Side-chain swaps in a nanobody against a Marinobacter DUF1318 protein

The target is a DUF1318 domain-containing protein from Marinobacter, and the sequence used may represent just one domain.

Target: MSRFRKLALATSFTVMAVGAPMAQAQESAGKETLTEEDVAMIIVGAQQQLIRLSEQATEEYQDTLRADSPSMPAAWMMMKDGETVKRLNISGQADNMPAAAKIKMYRAAIKSIAQRGQINAAAILYTGRVNEQSSEQVMVIEHEHRLGVSSNKVIGYRLQDGKVSWAEPVTQEKPFEWFYDGSKEDS

Starting nanobody: QVQLVESGGGLVQAGGSLRLSCAASGFTFPIVRMAWYRQAPGKEREWVAAINLVRGTTRYADSVKGRFTISRDNAKNTVYLQMNSLKPEDTAVYYCNVLTADGGMGTYDYWGQGTQVTVSA

Co-folded model of the target and the binder:
Amino acid sequence: MSRFRKLALATSFTVMAVGAPMAQAQESAGKETLTEEDVAMIIVGAQQQLIRLSEQATEEYQDTLRADSPSMPAAWMMMKDGETVKRLNISGQADNMPAAAKIKMYRAAIKSIAQRGQINAAAILYTGRVNEQSSEQVMVIEHEHRLGVSSNKVIGYRLQDGKVSWAEPVTQEKPFEWFYDGSKEDS
Amino acid sequence: QVQLVESGGGLVQAGGSLRLSCAASGFTFPIVRMAWYRQAPGKEREWVAAINLVRGTTRYADSVKGRFTISRDNAKNTVYLQMNSLKPEDTAVYYCNVLTADGGMGTYDYWGQGTQVTVSA
């Protein structure tokens, strides 16, 4: 919500064609090449989009959380505008799949959508335990951004009186699997 | 104005080689990925190879690994696809794809008009 307008004002300078000075005209020499500063800004921007995606996905997903049982996996996408978040809906027999199979189904669907260039990012949310001996429950957010960020968030939670309380997230590195890996997925 | 100028397609015998080029110009936002796709008659367009300019990495579809090499001329924003050991199943229209990102991290795909590659048995 805090992101009002993009900083770029008057980008309606449609005469970005030859010779027109730009509010950011200094960048014309580097428009088609990336500096180290450009790369850093892109990574930060991608991380910010993953945060927005995760926040909206979590807000929607938390209604499915239970104190004593796992929740079924679900997925969300950030559209190419960098603002719109949509839930990925898959119907049919998927409703009765085991959780692990449903996660694999979401990964395959996301990879297809990503390779067709339709989204900026995606996230798969699911729950589990910290380990087999622990009663502590975690939510996992697998997410990847087309601009070069891929990670998991692991977030402990507790339910009390229908209210979710969240622990501090732990971020884990994740290899690129959806946007930059054109090879077939390992099963 | 954005321009993608593709070249290098043509007719070649199986086992032969071709080099595709795509010169990209006129972008106001940084180019973050350059890629090649292809589309055979009656099939959906499929990804072939990509260079990610943010991470500095290259990736290839399994069907072309070891035979195709994607590369870039850093000075010219030109992407190449060196295609060796061509097979009849490589016959397709090959499309250049360029991805840009704006300051709000919206992303924009641009496509060339395509260049025909025909591999005869």
């Amino acid at each position: 919500m805090s992101r009002f307008r993009k900083l770029a004002l008057a980008t309606s300078f449609t005469v970005m064609a030859v010779g027109a000075p730009m509010a950011q005209a200094q960048e014309s020499a580097g428009k088609e090449t990336l500096t180290e500063e450009d790369v850093a800004m892109i990574i930060v921007g991608a991380q910010q989009q993953l945060i927005r995606l995760s926040e909206q996905a979590t807000e929607e997903y938390q209604d499915t959380l239970r104190a004593d049982s796992p929740s079924m996996p679900a997925a969300w996408m950030m559209m190419k505008d960098g603002e719109t978040v949509k839930r990925l809906n898959i119907s049919g027999q998927a409703d009765n799949m085991p959780a692990a199979a449903k996660i694999k189904m979401y990964r395959a669907a996301i990879k297809s959508i990503a390779q067709r260039g339709q989204i900026n990012a995606a996230a798969i949310l699911y729950t589990g335990r910290v380990n087999e001996q622990s009663s502590e429950q975690v939510m996992v957010i697998e997410h990847e951004h087309r601009l070069g960020v891929s990670s998991n968030k692991v977030i402990g939670y507790r339910l009390q009186d229908g209210k979710v309380s969240w622990a501090e997230p732990v971020t884990q590195e994740k290899p690129f699997e959806w946007f930059y890996d054109g090879s077939k997925e390992d099963s | 104005q954005v321009q993608l100028v593709e070249s290098g397609g043509g007719l070649v015998q199986a086992g032969g080689s071709l080099r595709l080029s795509c010169a990209a110009s006129g972008f106001t936002f940084p180019i973050v990925r350059m890629a090649w796709y292809r589309q055979a008659p009656g099939k959906e367009r499929e990804w072939v190879a990509a260079i990610n300019l943010v991470r500095g990495t290259t990736r290839y579809a399994d069907s072309v690994k070891g035979r195709f090499t994607i590369s870039r001329d850093n000075a010219k924003n030109t992407v190449y696809l060196q295609m060796n050991s061509l097979k009849p199943e490589d016959t397709a229209v090959y499309y250049c794809n360029v991805l840009t990102a704006d300051g709000g991290m919206g992303t924009y795909d641009y496509w060339g008009q395509g260049t025909q590659v025909t591999v005869s048995a």

The site combines a largely nonpolar stretch of helix, around target I42, with short strands and loops bearing charged and aromatic residues. Numbering is sequential along each chain, rather than following an antibody scheme, and residues not marked as the target's belong to the nanobody. All structures and outcomes here are computed predictions, unverified by experiment. Each mutant is compared with the parent sequence, the best design up to that point.

The first mutant is L53M+D109Q. L53 in CDR2 grazes target L34, while D109 in CDR3 forms salt bridges with target K80 and R146. The predicted effect is a large impairment, and the parent stays. No reliable pose emerges, but neutral glutamine cannot replace those salt bridges, a plausible cause.

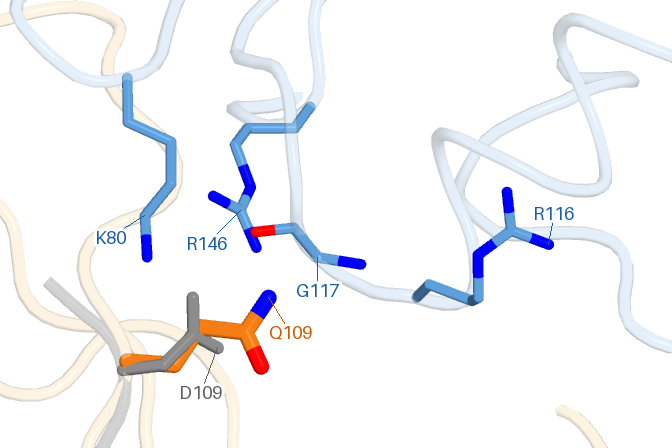
D109Q overlaid on the parent's pose near target K80 and R146, with the old side chain gray, the new one orange and target residues blue. Only one of the repeated predictions is pictured each time, with dashes for its possible hydrogen bonds; the discussion ignores those that don't recur across predictions.

R33D+A101F changes a CDR1 arginine that rests on target Y180, near the like-charged target R146, and a CDR3 alanine touching target L147. Introduced together, the swaps have little effect on predicted binding and are not kept. D33 hydrogen-bonds to target Y180, and F101 adds contact with target I42 and G45. However, the pose shifts and other contacts disappear, perhaps cancelling these gains.

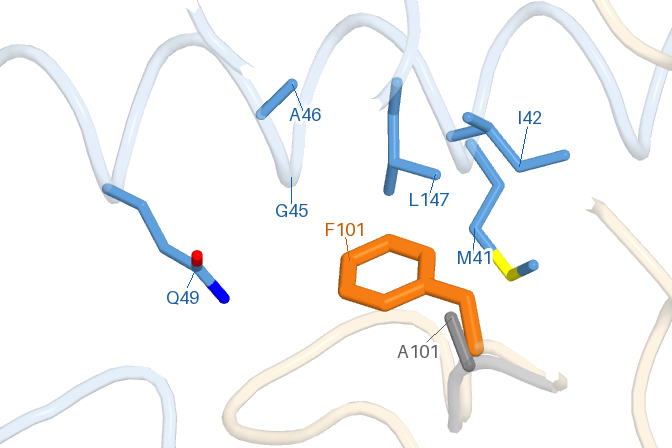
A101F near target I42, G45 and L147, with the old binder overlaid on the new pose.

In R55P+G106F, the CDR2 arginine being replaced hydrogen-bonds to the backbone of target G148 and touches target F176; the CDR3 glycine skims the target's K80 to G82 loop. With these swaps, the complex is expected to form far less readily, so both are dropped. The pose is uncertain. Proline cannot donate arginine's hydrogen bond, and phenylalanine may crowd the loop.

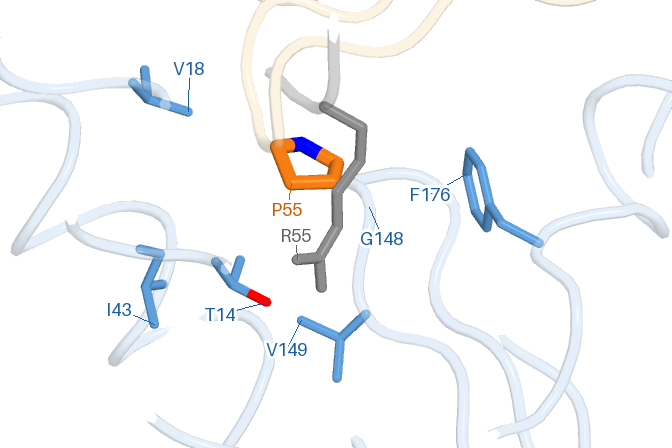
R55P beside target G148, V149 and F176.

I31L+M105R alters a CDR1 residue brushing target L34 and a CDR3 methionine lying against target I42, G45 and Q49. This mutant is predicted to underperform the parent, which stays. Its placement is also unreliable, though a charged arginine probably suits that largely nonpolar helix face poorly.

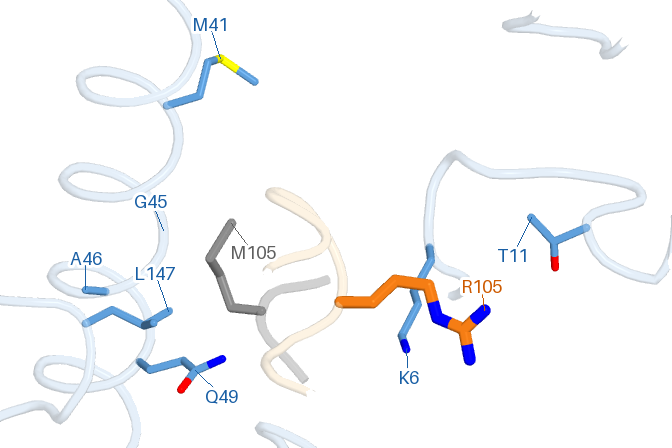
M105R overlaid on the parent's pose near target M41, G45 and Q49.

Next comes P30L+I31V+A50Y+G106S. In CDR1, P30 contacts target L34 and I31 grazes it; A50 in CDR2 has no lasting contact, and G106 skims target D81. The set is predicted to enhance affinity and becomes the parent sequence. In a shifted pose, L30 reaches target L34, D38 and I42, Y50 meets target Y180, and S106 hydrogen-bonds to the target D81 backbone, while V31 stays peripheral. Better surface coverage and the new bond may share the credit.

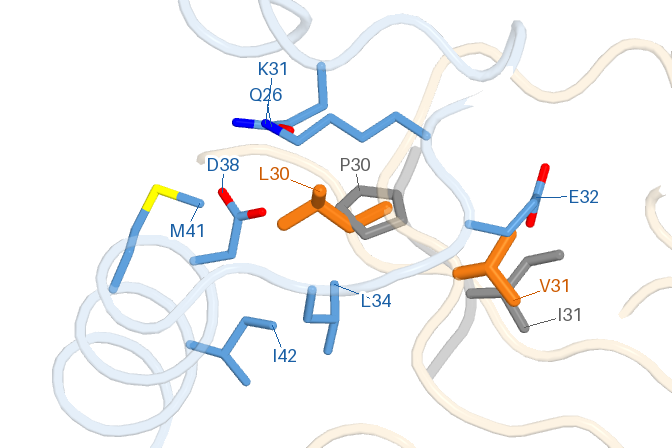
P30L and I31V near target E32, L34, D38 and I42.

L99F+G103S+S106T+D109R is confined to CDR3. L99 leans on target R146, G103 has no regular partner, S106 bonds to target D81, and D109 pairs with target K80 and R146. A large impairment is probable, and the mutant is discarded. The nanobody docks differently: F99 meets target Y180, R109 pairs with target E185, S103 brushes target I42, and T106 loses contact. Reversing the charge at 109 likely drives the loop from its positive partners.

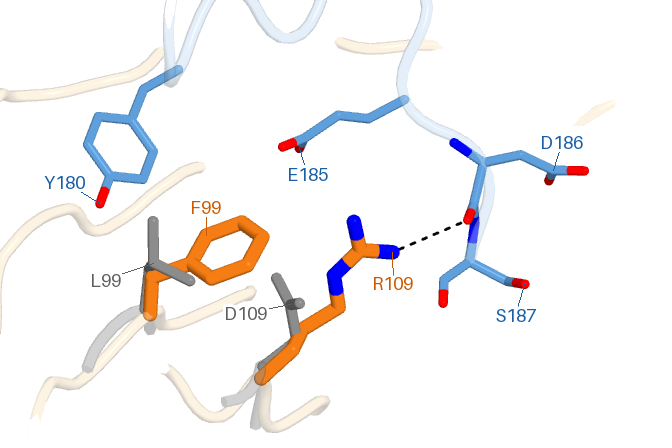
D109R and L99F near target Y180 and E185, with the old binder overlaid on the new pose.

F29N+G56R replaces a CDR1 and a CDR2 residue, neither in steady contact with the target. The pair improves predicted binding and is carried forward. N29 only brushes target G30 and K31, and R56 target L34 and E36, while L30 trades target D38 for target K31. These light contacts do not explain the gain.

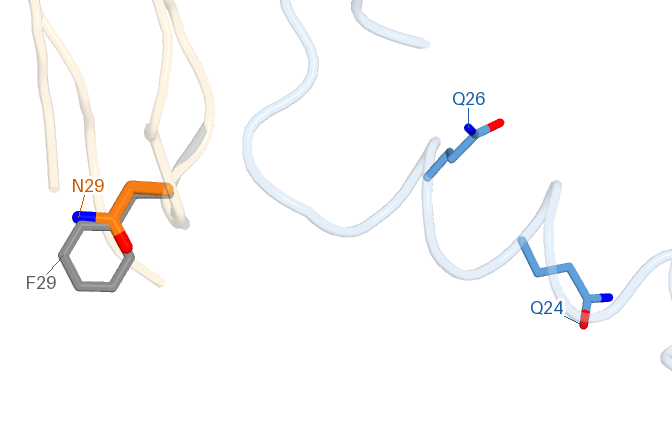
F29N near target Q24 and Q26.

R33A+Y50A shortens two side chains that both lie against target Y180. The complex is then expected to form less readily, and the parent is retained. A33 hardly reaches that tyrosine and A50 loses touch, suggesting that leaving its ring uncovered costs more than is gained by removing the positive charge near target R146.

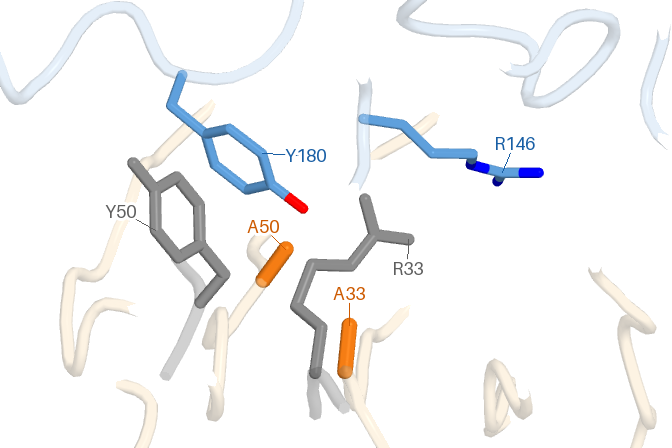
R33A and Y50A beside target R146 and Y180.

In N29L+L53G, the outgoing asparagine skims target G30 and K31, and the outgoing leucine now sits against target L34. The mutant is predicted to bind less well than the parent and is set aside. L29 remains marginal, and G53 only grazes target L34 and V39. Lost nonpolar contact may outweigh a new hydrogen bond from R56 to the target L34 backbone.

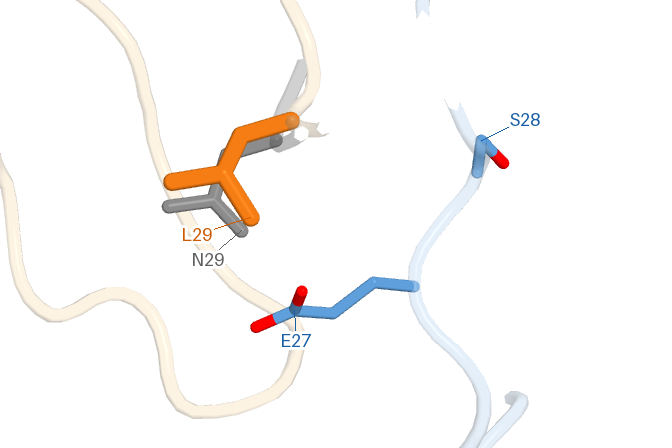
N29L near target E27 and S28.

Y50A+S106Y replaces the tyrosine against target Y180 and the serine bonded to target D81. It is predicted to reduce affinity and is not adopted. Both new residues make only glancing contact, the serine's bond is gone, and M105 loses target M41 and I42. The larger residue at 106 may displace its neighbor, though Y50A could also contribute.

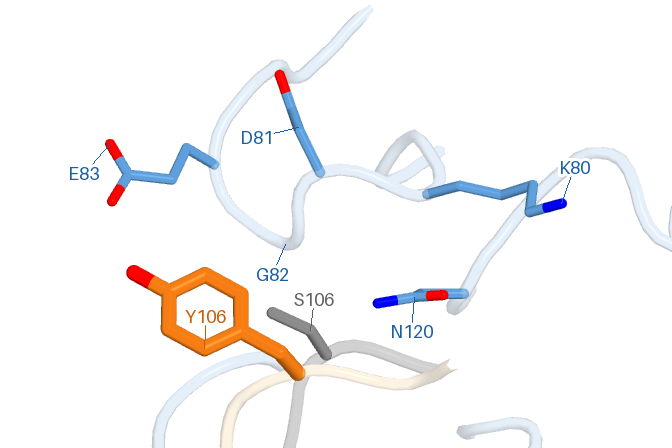
S106Y beside target D81, G82 and E83.

Y50P+V54S changes two CDR2 residues, the tyrosine on target Y180 and a valine on target I42 and I43. The result is probably a wash, so the parent stands. P50 still contacts target Y180, and S54 keeps target I42. Those surviving contacts may suffice, so an aromatic ring at 50 appears dispensable here.

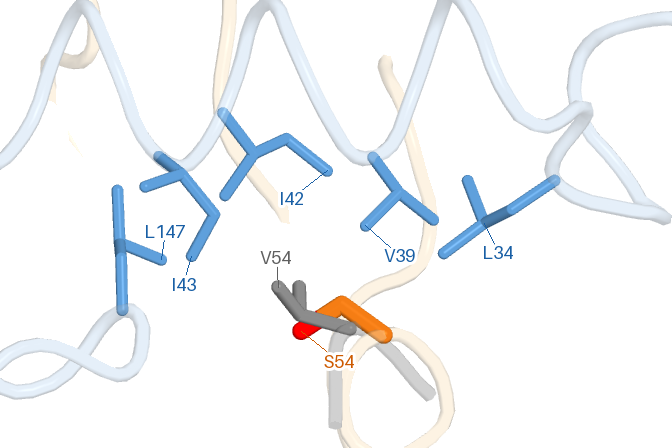
V54S near target V39, I42 and I43.

In the parent of T28H+V31S+R33V+Y50I, T28 brushes target G30, V31 touches target E32 and shares a backbone hydrogen bond with target K31, and R33 and Y50 contact target Y180. The four swaps impair predicted binding and are rejected. I50 holds its contact, but H28, S31 and V33 touch only lightly, and T107 loses a hydrogen bond to target R146. A looser CDR1 may be unsettling CDR3.

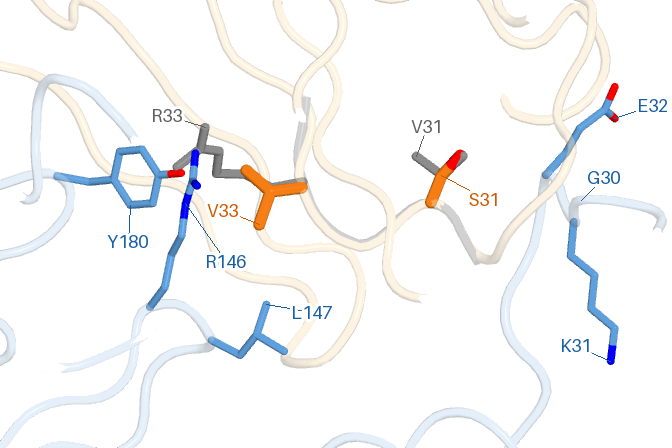
R33V and V31S near target K31, E32, L147 and Y180.

R56Y+R59V+M105A+T107Y spans two loops. In CDR2, R56 grazes target L34 and R59 forms a salt bridge with target E185. In CDR3, M105 covers the helix around target I42, and T107 hydrogen-bonds to target K80, N120 and R146. The complex is expected to form much less readily, and the parent stays. The pose shifts, with Y56 still marginal and V59 on target Y180. A105 retains only a backbone bond to target Q49, and Y107 fits against its neighbors without threonine's hydrogen bonds. Polar and nonpolar losses probably add up.

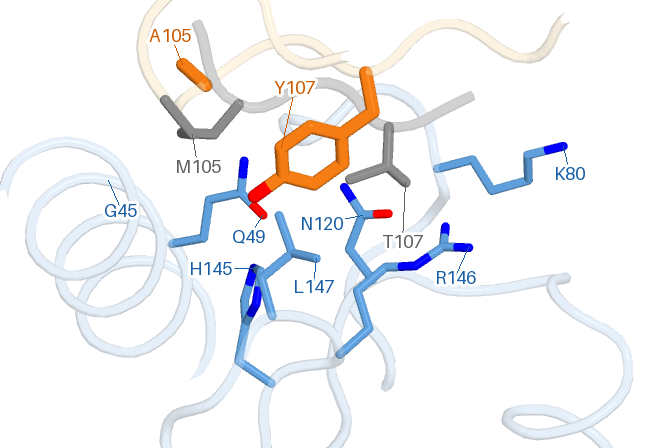
T107Y and M105A near target G45, Q49, N120 and R146.

N52D+A101V replaces a CDR2 asparagine that skims target G148 and Y180, and the alanine on target L147. This mutant is predicted to outbind the parent by a wide margin and takes its place. V101 bridges target I42 and L147, V32 also reaches target I42, and R33 gains a hydrogen bond to target Y180. D52 lies near the like-charged target E185, yet might help orient R33. Valine may fill the nonpolar gap more neatly than phenylalanine did, but neither swap is tested alone.

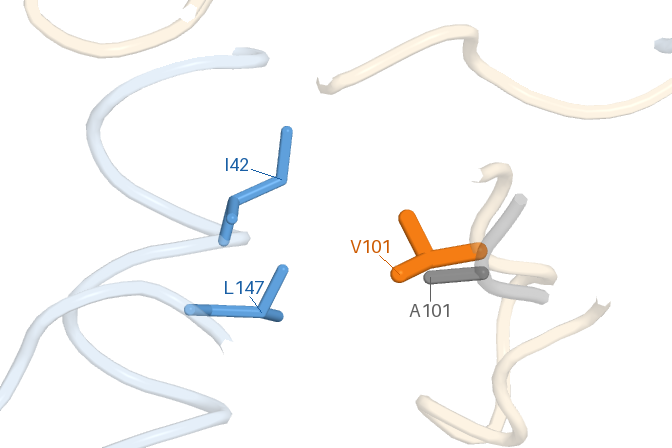
A101V with target I42 and L147.

T107E+D109W alters the threonine bonded to target K80, N120 and R146 and the aspartate paired with target K80 and R146. It is predicted to reduce affinity sharply and is discarded. E107 forms a salt bridge with target R146 and W109 lies against that arginine, but the bonds to target K80 and N120 vanish. A relocated negative charge apparently cannot replace the original network.

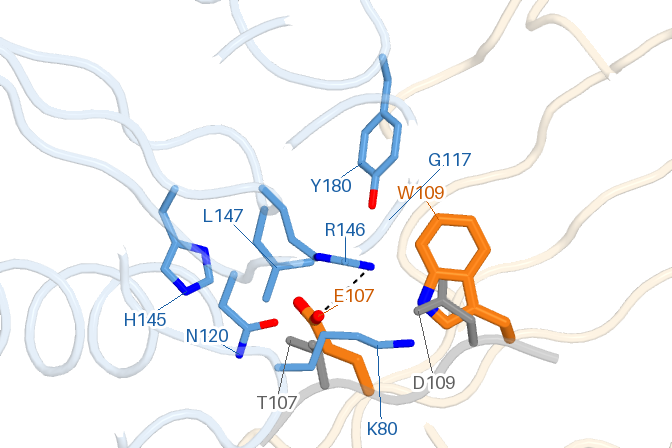
T107E and D109W near target K80, N120 and R146.

R33G+V54T removes an arginine now hydrogen-bonded to target Y180 and the target R146 backbone, and changes the valine on target I42 and I43. Binding is probably impaired, and the parent is kept. G33 has no lasting contact, T54 touches target V39 and I42, and Y50 and T57 lose hydrogen bonds to target E185. Since serine at 54 was tolerated earlier, the missing arginine is the likelier cause.

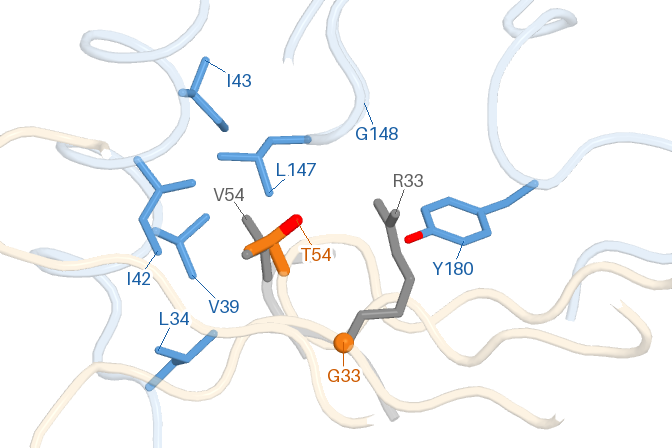
V54T and R33G near target V39, I42, I43 and Y180.

The best design is therefore F29N+P30L+I31V+A50Y+N52D+G56R+A101V+G106S. It has a confidently modelled interface and is predicted to bind far better than the starting nanobody.

Final nanobody: QVQLVESGGGLVQAGGSLRLSCAASGFTNLVVRMAWYRQAPGKEREWVAYIDLVRRTTRYADSVKGRFTISRDNAKNTVYLQMNSLKPEDTAVYYCNVLTVDGGMSTYDYWGQGTQVTVSA

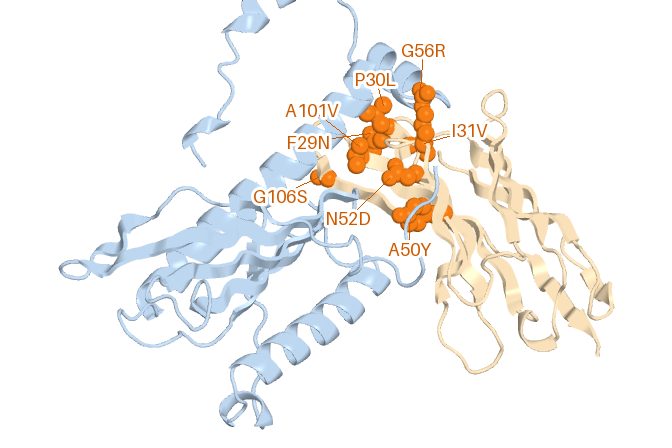
The final complex, with the target pale blue, the nanobody pale orange and side chains that differ from the start as orange spheres.

Because the swaps come in groups, individual preferences remain inferences. The predictions favor nonpolar side chains over target L34, I42, G45 and L147, supplied by L30, V32, V101 and M105, with L53 retained and some tolerance for polarity at 54. Around target K80, N120 and R146, they favor a small hydrogen-bonding threonine at 107 and an acidic residue at 109, with serine at 106 reaching the target D81 backbone.

Target Y180 appears to want its ring covered and a polar partner: arginine at 33 serves, aspartate is tolerated in one pairing, and tyrosine or proline at 50 maintains contact. R55 and R59 add hydrogen bonds to the target backbone. The predictions argue against losing the charge at 109, enlarging 106 or 107, shortening or charging 105, placing proline at 55, and stripping the side chains that cover target Y180.